The target is a CHC2 zinc finger domain-containing protein from Limosilactobacillus fermentum.

Target sequence: MVKDNNYVEQLKGMLPQYLDILGVSTKRPFKCLNPNHMDKTPSMSFDAKDGRHVHCFGCGATLDIFDLIAVNELKSPVIDGPDGKPKVEYSFSEAYNKILQVFNVDAKPILKVNINSLKMNERAN

Starting antibody Fv, with heavy (H:) and light (L:) chains each numbered sequentially: VH: QVKLVESGGGVVQPGRSLRLSCEASGFPVSKVAMHWVRQAPGKGLEWVAVIRKHRGRKYYADSVKGRFTISRDNSKNTVFMQMDSLRAEDTAVYYCHRFTITENGASDYWGQGTLVTVSS VL: DIQMTQSPSTLSASVGDRVTITCRASQFIYDDLAWYQQKPGKAPKLLIYKIDKLQSGVPSRFSGSGSETHFTLTISSLQPDDVATYYCQEYRILPWTFGQGTKVEIK

Predicted structure:
């Protein structure tokens, strides 16, 4: 039921926490998390400016937490887009629900959505 | 000069087969993804299939999966679509399409389309 | 699969009017959104890619905007040459999907 842009943006900000779960450092390059890139030397790094992406200077992947959840938890395929860059293909609702599960986020706000604010109103409909 | 020319359309009965061709010039078809997009009379655009560059991995819309086969012949610089077990719902103009994005912008090329009519 | 919902289905306006067409994706498609123009008997023509990038040779009166699931195509001053059907398309996930189209007419 509930995919709210505000909650989606909040979840995107949790990328550092997910990288910690994966055991990679946000302060140094690490092996690329694109399963189609057999990385011999670390080529992926965390984007400290936006806090929402990792970027590989080898294969050109730019991945957010939804992409990484899809790759690591859902085993989603990675296919090149029209720009030749990797794109993870997944059902957004499936990835969203998996993130909630991984972080043990209470589904209570989703089930009890009542519109009292501009953000809450946009969520409902 | 990039150009795409489709051929092979026609009128056929349900259950029959047709093979469409898309002859490309100005670029090698093996180096870009090549798509088929169709448009039923008076209706919108529907993506049908792709053959990807290099190794030629193929993907299909569910509506045609198992009945249509995209392929290419690099020596003829031609993309094909074999259409088996045709149905009335397959009646459409079929376009060959190339869409790529680079740092310098997008390349968007369509053929003129070839009409397939499936009717009793 | 992604559903692209386009509105309005038909739009009638006068020469010089600002025209806005909207497109909604059933899931986030990031910036993988294009707009096409199609005239009767012709193949579609790309107008806009990556939400707001104007294709070479397209008049500057065309612009795109939006984010993630809500997108718009704007014609700042409608011209007779702009009579056509317009389609949005996502290119995030195969199968790629198009909106149902918006037919733009001159009053």
């Amino acid at each position: 039921m509930v995919k709210d842009n505000n909650y989606v943006e909040q979840l995107k900000g949790m990328l550092p926490q997910y990288l910690d779960i994966l055991g990679v450092s946000t302060k140094r390059p690490f092996k690329c998390l694109n399963p189609n890139h057999m990385d011999k030397t670390p080529s992926m790094s965390f984007d400290a400016k936006d806090g929402r992406h990792v970027h590989c200077f080898g294969c050109g992947a730019t991945l957010d937490i939804f992409d990484l959840i899809a790759v690591n938890e859902l085993k989603s395929p990675v296919i090149d887009g029209p720009d030749g860059k990797p794109k993870v293909e997944y059902s957004f609702s499936e990835a969203y629900n998996k993130i909630l599960q991984v972080f043990n986020v209470d589904a209570k706000p989703i089930l009890k959505v009542n519109i009292n604010s501009l953000k809450m109103n946009e969520r409902a409909n | 000069q990039v150009k795409l020319v489709e051929s092979g359309g026609g009128v056929v009965q349900p259950g029959r087969s047709l093979r469409l061709s898309c002859e490309a010039s100005g670029f090698p078809v093996s180096k870009v993804a090549m798509h088929w997009v169709r448009q039923a009379p008076g209706k919108g655009l529907e993506w049908v299939a792709v053959i990807r560059k290099h190794r030629g991995r193929k993907y299909y819309a569910d509506s045609v999966k198992g009945r249509f086969t995209i392929s290419r012949d690099n020596s003829k610089n031609t993309v094909f679509m074999q259409m088996d077990s045709l149905r009335a719902e397959d009646t459409a103009v079929y376009y060959c399409h190339r869409f790529t994005i680079t740092e310098n912008g997008a390349s968007d090329y369509w053929g003129q389309g070839t009409l397939v009519t499936v009717s009793s | 699969d992604i559903q692209m919902t386009q509105s309005p289905s038909t739009l009638s306006a006068s020469v010089g009017d600002r025209v806005t067409i909207t497109c909604r994706a059933s899931q986030f498609i990031y910036d993988d959104l294009a707009w096409y123009q199609q005239k009767p008997g012709k193949a579609p023509k790309l107008l806009i890619y990556k939400i707001d990038k104007l294709q070479s040779g397209v008049p500057s009166r065309f612009s795109g905007s939006g984010s993630e699931t809500h997108f718009t195509l704007t014609i700042s001053s409608l011209q007779p040459d702009d009579v056509a059907t317009y389609y949005c398309q996502e290119y995030r996930i195969l199968p790629w999907t198009f909106g149902q189209g918006t037919k733009v007419e001159i009053k």

Every structure and binding outcome described here was predicted by a computer model, and none was measured.

Round 1 changed H:serine 107 to leucine, in CDR-H3. According to the prediction, this made the binder better at holding the target. Neither side chain made a lasting contact with the target, and elsewhere H:Arg52 lost its salt bridge to the target's Asp80, so the contacts do not explain the gain. H:Leu107 became part of the parent sequence.

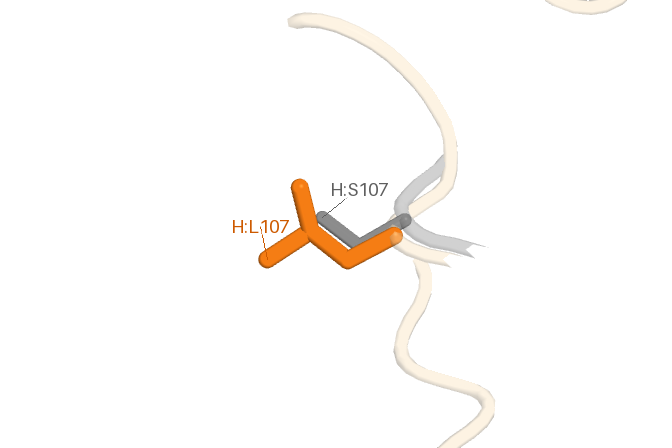
H:serine 107 to leucine, with the old side chain in gray, the new one in orange, and no target residue (blue in close-ups) near enough to be drawn. The close-ups each come from a single predicted structure, whose polar contacts are dashed; some don't hold up in repeat predictions, and the text doesn't count them.

Round 2 changed H:histidine 54 to aspartate, in CDR-H2. The resulting complex was predicted to be far looser than with the parent sequence. The histidine had no stable partner on the target, whereas the aspartate put a negative charge near the target's Asp80. Repulsion between the carboxylates is the likely cause, and the histidine stayed.

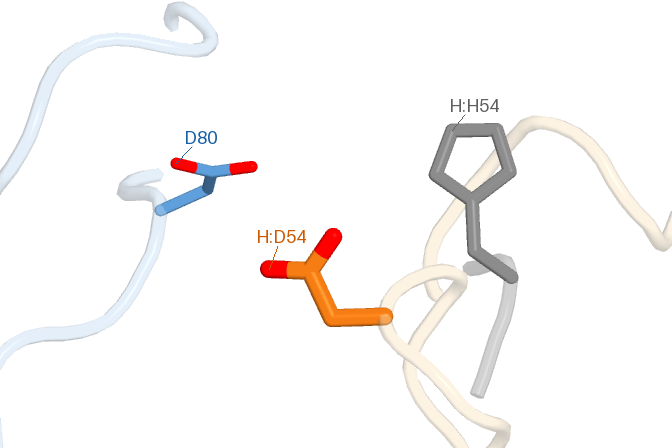
H:histidine 54 to aspartate beside the target's Asp80, with the old binder overlaid on the new pose.

Round 3 changed L:tyrosine 91 to arginine, in CDR-L3. For this binder, the replacement greatly hindered predicted binding and was dropped. The tyrosine had rested against the target's Pro82, and with arginine the model could not place the binder reliably. Aromatic rings pair well with proline, and a flexible, charged side chain was probably a poor substitute for that flat surface.

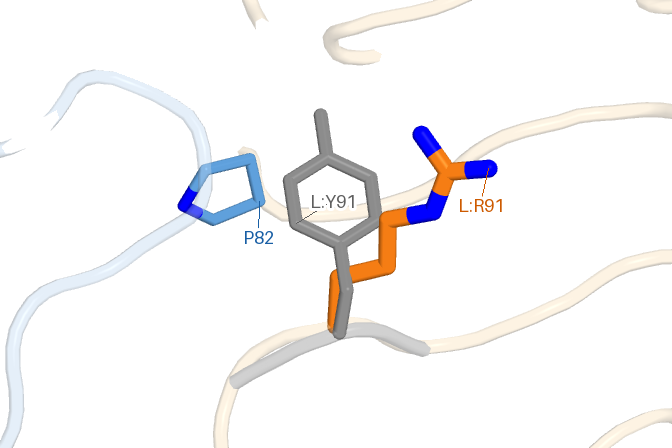
L:tyrosine 91 to arginine beside the target's Pro82, with the variant overlaid on the earlier pose.

Round 4 changed the neighboring L:arginine 92 to aspartate. This variant was predicted to bind far less tightly than the parent sequence. The arginine had formed a salt bridge with the target's Asp67, lain against its Lys87 and hydrogen-bonded to the backbone of its Val88. The variant had no dependable binding arrangement. Reversing the charge presumably removed the attraction to Asp67, and the shorter side chain could not have offered the same reach. The arginine was kept.

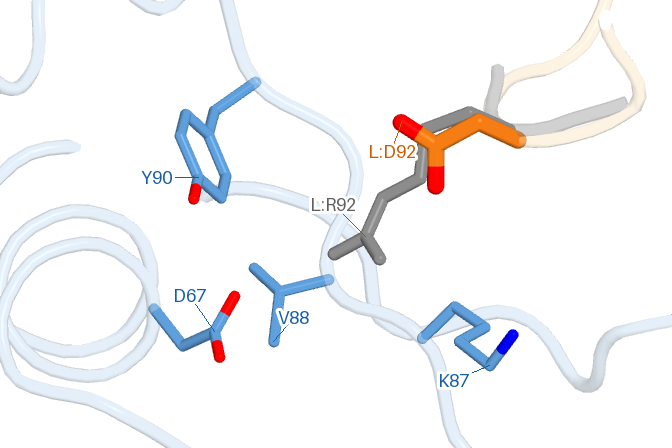
L:arginine 92 to aspartate, overlaid on the earlier pose with the target's Asp67, Lys87, Val88 and Tyr90.

Round 5 changed H:tyrosine 59 to tryptophan, in CDR-H2. What this produced in the model was much weaker binding. The tyrosine had leaned on the target's Ile79, but with tryptophan the binder's position became uncertain. Both residues are aromatic, so the trouble may have been the larger ring or the missing hydroxyl. The parent sequence was unchanged.

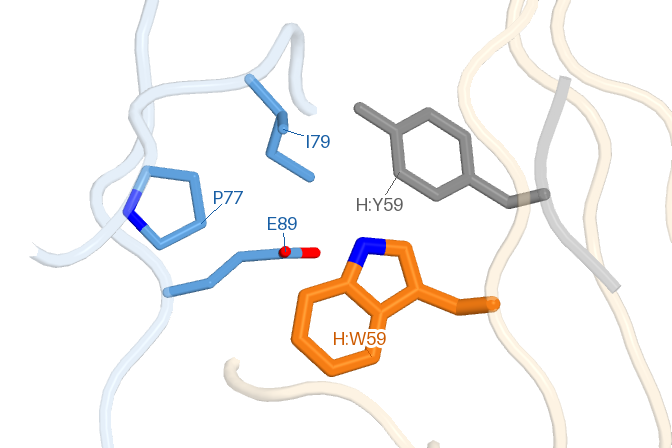
H:tyrosine 59 to tryptophan, with the target's Pro77, Ile79 and Glu89.

Round 6 changed L:phenylalanine 28 to tyrosine, in CDR-L1. The prediction gave this binder a better hold on the target. Tyrosine preserved the ring's contact with the target's Phe92 and added a hydrogen bond to its Lys12, although the framework residue L:Glu68 lost a hydrogen bond to the target's Asn5. The benefit plausibly came from adding a polar tip without giving up aromatic packing. L:Tyr28 was carried forward.

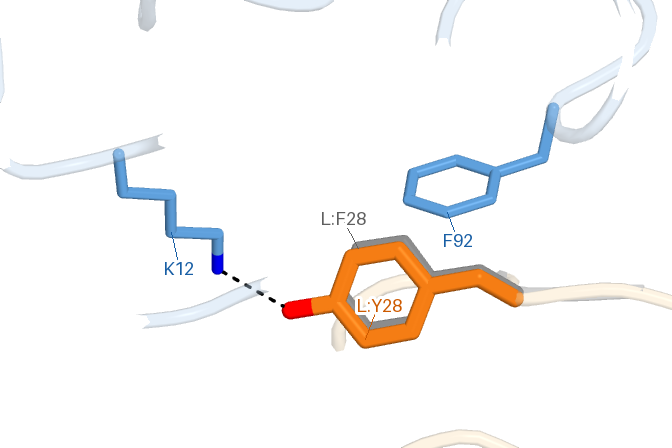
L:phenylalanine 28 to tyrosine near the target's Lys12 and Phe92, with the old binder overlaid on the new pose.

Round 7 changed L:tyrosine 30 to asparagine, also in CDR-L1. The complex was expected to be much looser than with the parent sequence. The tyrosine had sat against the target's Asp64 and hydrogen-bonded to both that residue and the target's Tyr90. With asparagine, no convincing docked structure emerged. Asparagine can form hydrogen bonds, but it was probably too short to reach the same partners, and it was discarded.

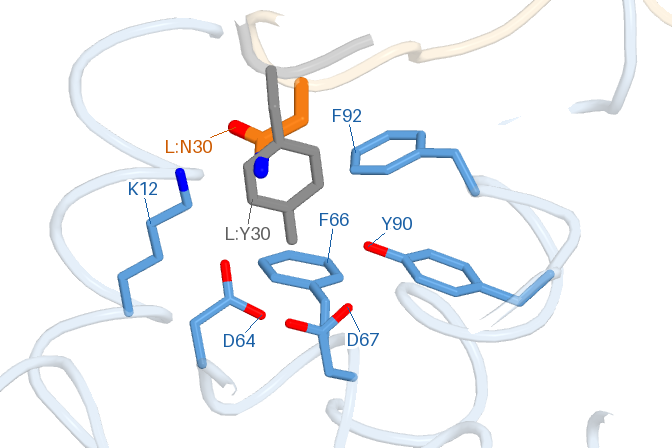
L:tyrosine 30 to asparagine, with the target's Lys12, Asp64, Phe66, Asp67, Tyr90 and Phe92.

Round 8 changed H:arginine 52 to proline, in CDR-H2. This hindered modelled binding and was not kept. Even without its original salt bridge, the arginine had touched the target's Ile79 and Asp80 and hydrogen-bonded to the Asp80 backbone. Proline made no consistent contact. Its compact ring has neither arginine's reach nor a hydrogen bond donor, which likely accounts for the loss.

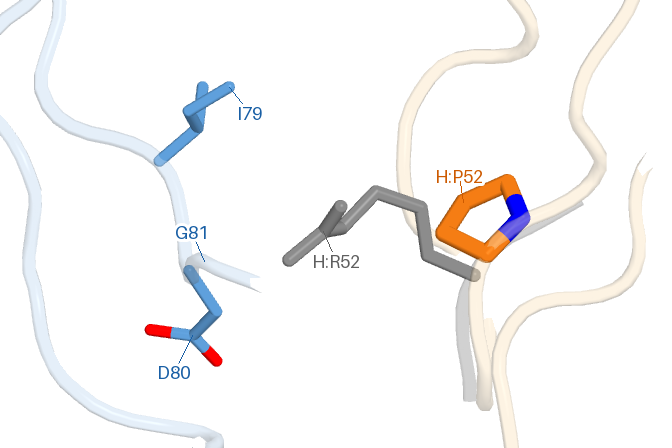
H:arginine 52 to proline, with the target's Ile79, Asp80 and Gly81.

Round 9 changed L:tyrosine 28 to glutamine. The variant was computed to bind far less tightly than the parent sequence. Where tyrosine had engaged the target's Lys12 and Phe92, glutamine left the model unsure of where the binder belonged. This suggests that a polar tip is not enough without a hydrophobic surface to lay against Phe92. The tyrosine remained.

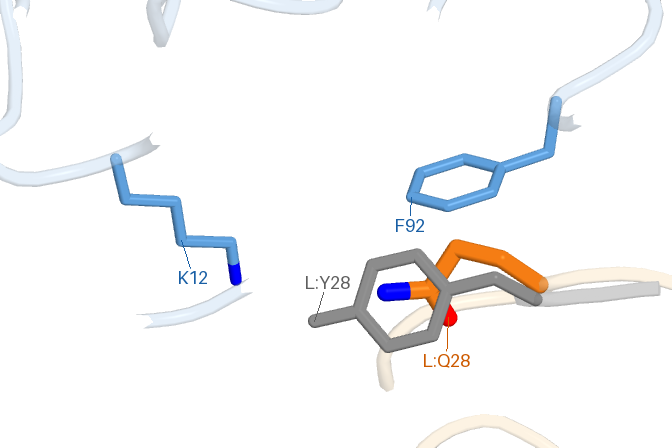
L:tyrosine 28 to glutamine, overlaid on the earlier pose with the target's Lys12 and Phe92.

Round 10 changed L:tyrosine 28 to methionine. The predicted result was weaker binding, though the drop was smaller than with glutamine. Methionine still lay against the target's Phe92 but made no hydrogen bond to its Lys12, and L:Glu68 lost contact with the target's Asn5. A greasy side chain apparently did part of the job, while tyrosine offered both packing and polarity. Methionine was set aside.

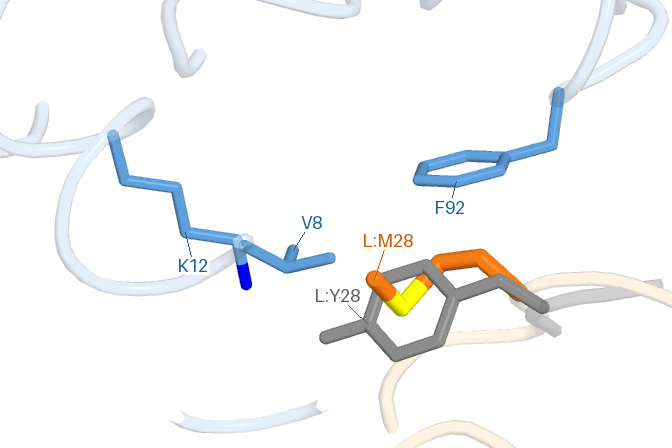
L:tyrosine 28 to methionine, with the target's Val8, Lys12 and Phe92.

Round 11 changed L:leucine 94 to tyrosine, in CDR-L3. According to the prediction, the binder was about as good at holding the target as before. Both residues touched the target's Ile79 and used their backbone to hydrogen-bond to its Glu89. The ring and hydroxyl found no new partner, which fits the neutral result, and the parent sequence stayed as it was.

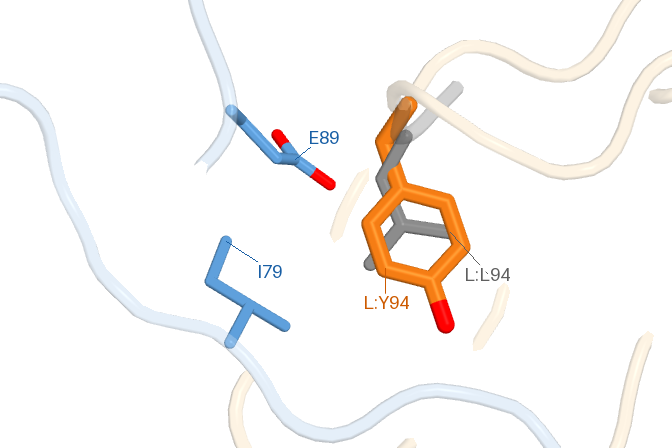
L:leucine 94 to tyrosine, with the target's Ile79 and Glu89.

Round 12 changed L:tyrosine 30 to isoleucine. The modelled complex was far looser than with the parent sequence, so the tyrosine stayed. The variant could not be positioned on the target with any certainty. Isoleucine's branched, nonpolar side chain cannot reproduce the hydrogen bonds to the target's Asp64 and Tyr90, and hydrophobic bulk alone seems not to serve here.

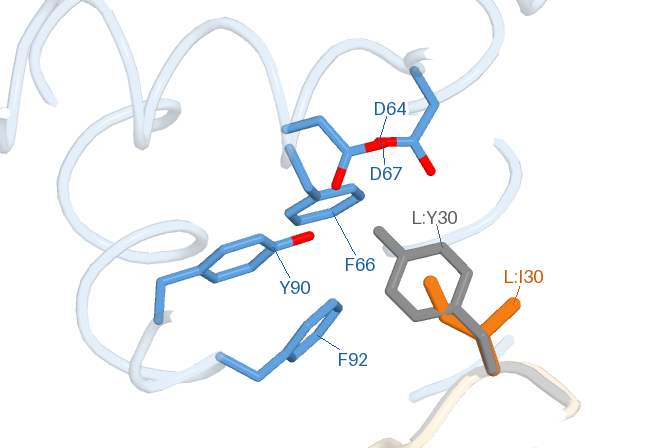
L:tyrosine 30 to isoleucine, overlaid on the earlier pose with the target's Asp64, Phe66, Asp67, Tyr90 and Phe92.

Round 13 changed H:phenylalanine 99 to tryptophan, in CDR-H3. The replacement severely hindered predicted binding and was rejected. Both rings rested on the target's Pro82, so the contacts do not account for the drop. One possibility is that the larger ring fitted poorly among the other binder side chains gathered around that proline.

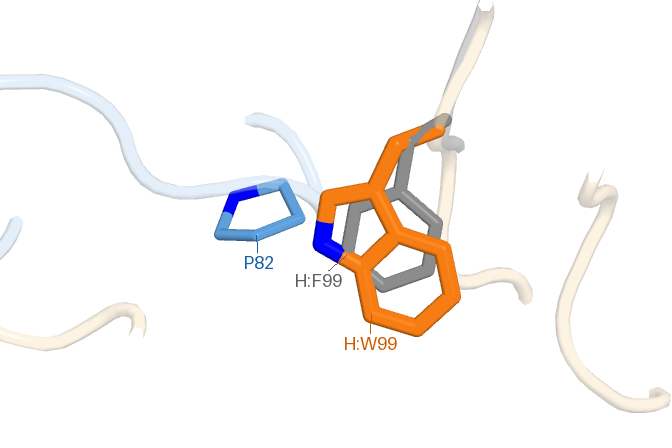
H:phenylalanine 99 to tryptophan, with the target's Pro82.

Round 14 changed L:leucine 94 to histidine. This variant was predicted to bind more tightly than the parent sequence. Histidine gave up leucine's contact with the target's Ile79, but it kept the backbone hydrogen bond to the target's Glu89 and also bonded to that residue through its side chain. Elsewhere, L:Tyr28 came into contact with the target's Val8, and L:Glu68 parted from the target's Asn5. The new bond to Glu89, which tyrosine had not made, is a plausible source of the gain. L:His94 joined the parent sequence.

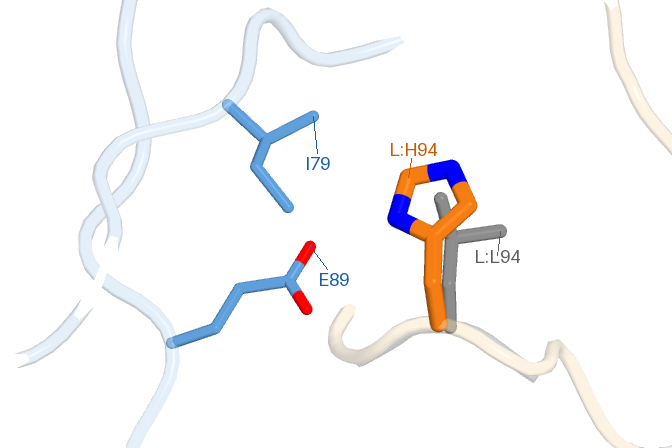
L:leucine 94 to histidine, with the target's Ile79 and Glu89.

Round 15 changed L:tyrosine 30 to phenylalanine. Removing just the hydroxyl produced much weaker computed binding. The hydrogen bonds to the target's Asp64 and Tyr90 disappeared, the ring lay against its Tyr90 and Phe92 instead, and the binder shifted. H:Arg52 regained its salt bridge to the target's Asp80, H:His54 touched that same residue, and H:Arg57 bonded to the backbone of the target's Val78. Meanwhile, H:Tyr59 left the target's Ile79, and L:Gln27 lost its hydrogen bonds to the target backbone at Tyr90 and Phe92. Together with the asparagine and isoleucine results, this suggests that the position needs a hydroxyl held out at the length of a ring. The tyrosine was retained.

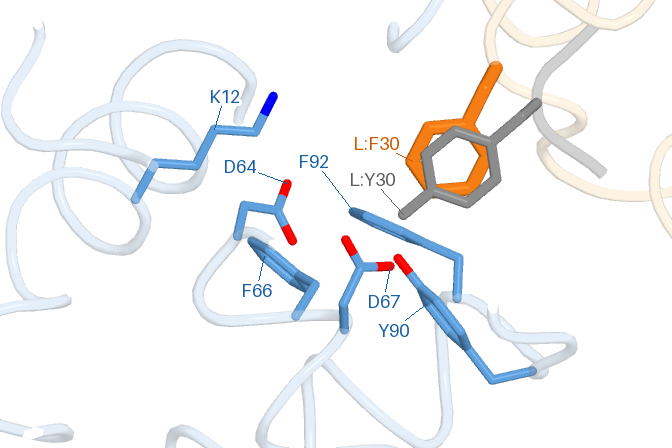
L:tyrosine 30 to phenylalanine, with the target's Lys12, Asp64, Phe66, Asp67, Tyr90 and Phe92.

Round 16 changed H:arginine 57 to phenylalanine, in CDR-H2. The binder's predicted hold on the target was about the same. Arginine had only grazed the target's Val78, while phenylalanine settled against its Ile79. The binder also shifted, and L:Tyr28 lost contact with the target's Val8, so gain and loss may have cancelled out. The replacement was not adopted.

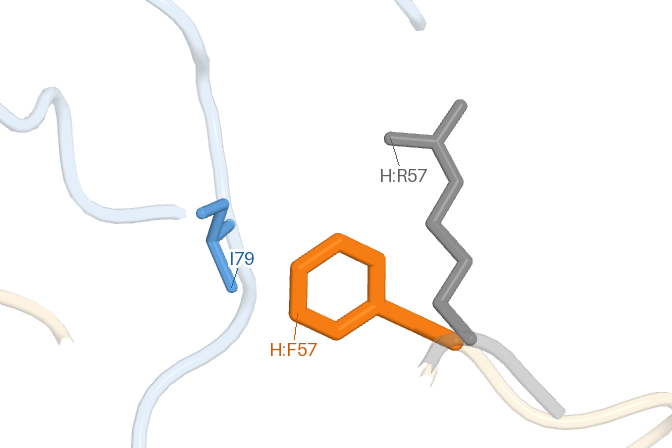
H:arginine 57 to phenylalanine beside the target's Ile79, with the old binder overlaid on the new pose.

The best design overall came from round 14 and combined H:serine 107 to leucine, L:phenylalanine 28 to tyrosine and L:leucine 94 to histidine. It was predicted to bind far better than the starting antibody, and its interface was modelled with confidence.

Final sequence: VH: QVKLVESGGGVVQPGRSLRLSCEASGFPVSKVAMHWVRQAPGKGLEWVAVIRKHRGRKYYADSVKGRFTISRDNSKNTVFMQMDSLRAEDTAVYYCHRFTITENGALDYWGQGTLVTVSS VL: DIQMTQSPSTLSASVGDRVTITCRASQYIYDDLAWYQQKPGKAPKLLIYKIDKLQSGVPSRFSGSGSETHFTLTISSLQPDDVATYYCQEYRIHPWTFGQGTKVEIK

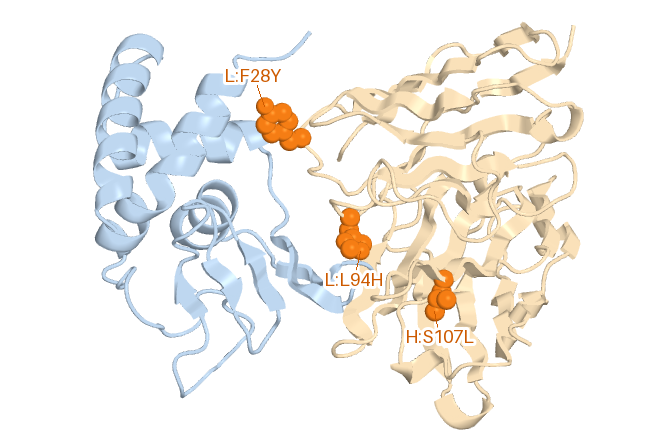
The whole final complex, with the target in pale blue, the binder in pale orange and the side chains that differ from the start as orange spheres.

Against this target, the predictions favor a binder that surrounds the target's Pro82 with aromatic and hydrophobic side chains, here H:Phe99, H:Ile101, L:Tyr91 and L:Trp96. Along the same stretch of the target, they favor H:Tyr59 against Ile79 and the long, hydrogen-bonding H:Arg52 reaching the backbone of Asp80 and Gly81.

On the light chain, they favor well-placed polar groups: the hydroxyl of L:Tyr30 for the target's Asp64 and Tyr90, the positive charge of L:Arg92 for its Asp67, and the side chain of L:His94 for its Glu89. Position L:28 appears to need a hydrophobic surface for the target's Phe92. Tyrosine did best there, although its bond to the target's Lys12 was absent from the final model. H:Leu107 was also favored, for reasons the contacts did not reveal. L:Gln27 bonded to the target backbone and L:Asp32 paired with the target's Lys87, but like H:Ile101 and L:Trp96, they were never varied.

The predictions argue against aspartate at H:54 or L:92, near the target's own acidic residues, and against arginine at L:91, proline at H:52 and glutamine at L:28. They also warn against some replacements that look conservative. Enlarging H:Tyr59 or H:Phe99 to tryptophan, or simply removing the hydroxyl of L:Tyr30, each carried a large cost in predicted binding.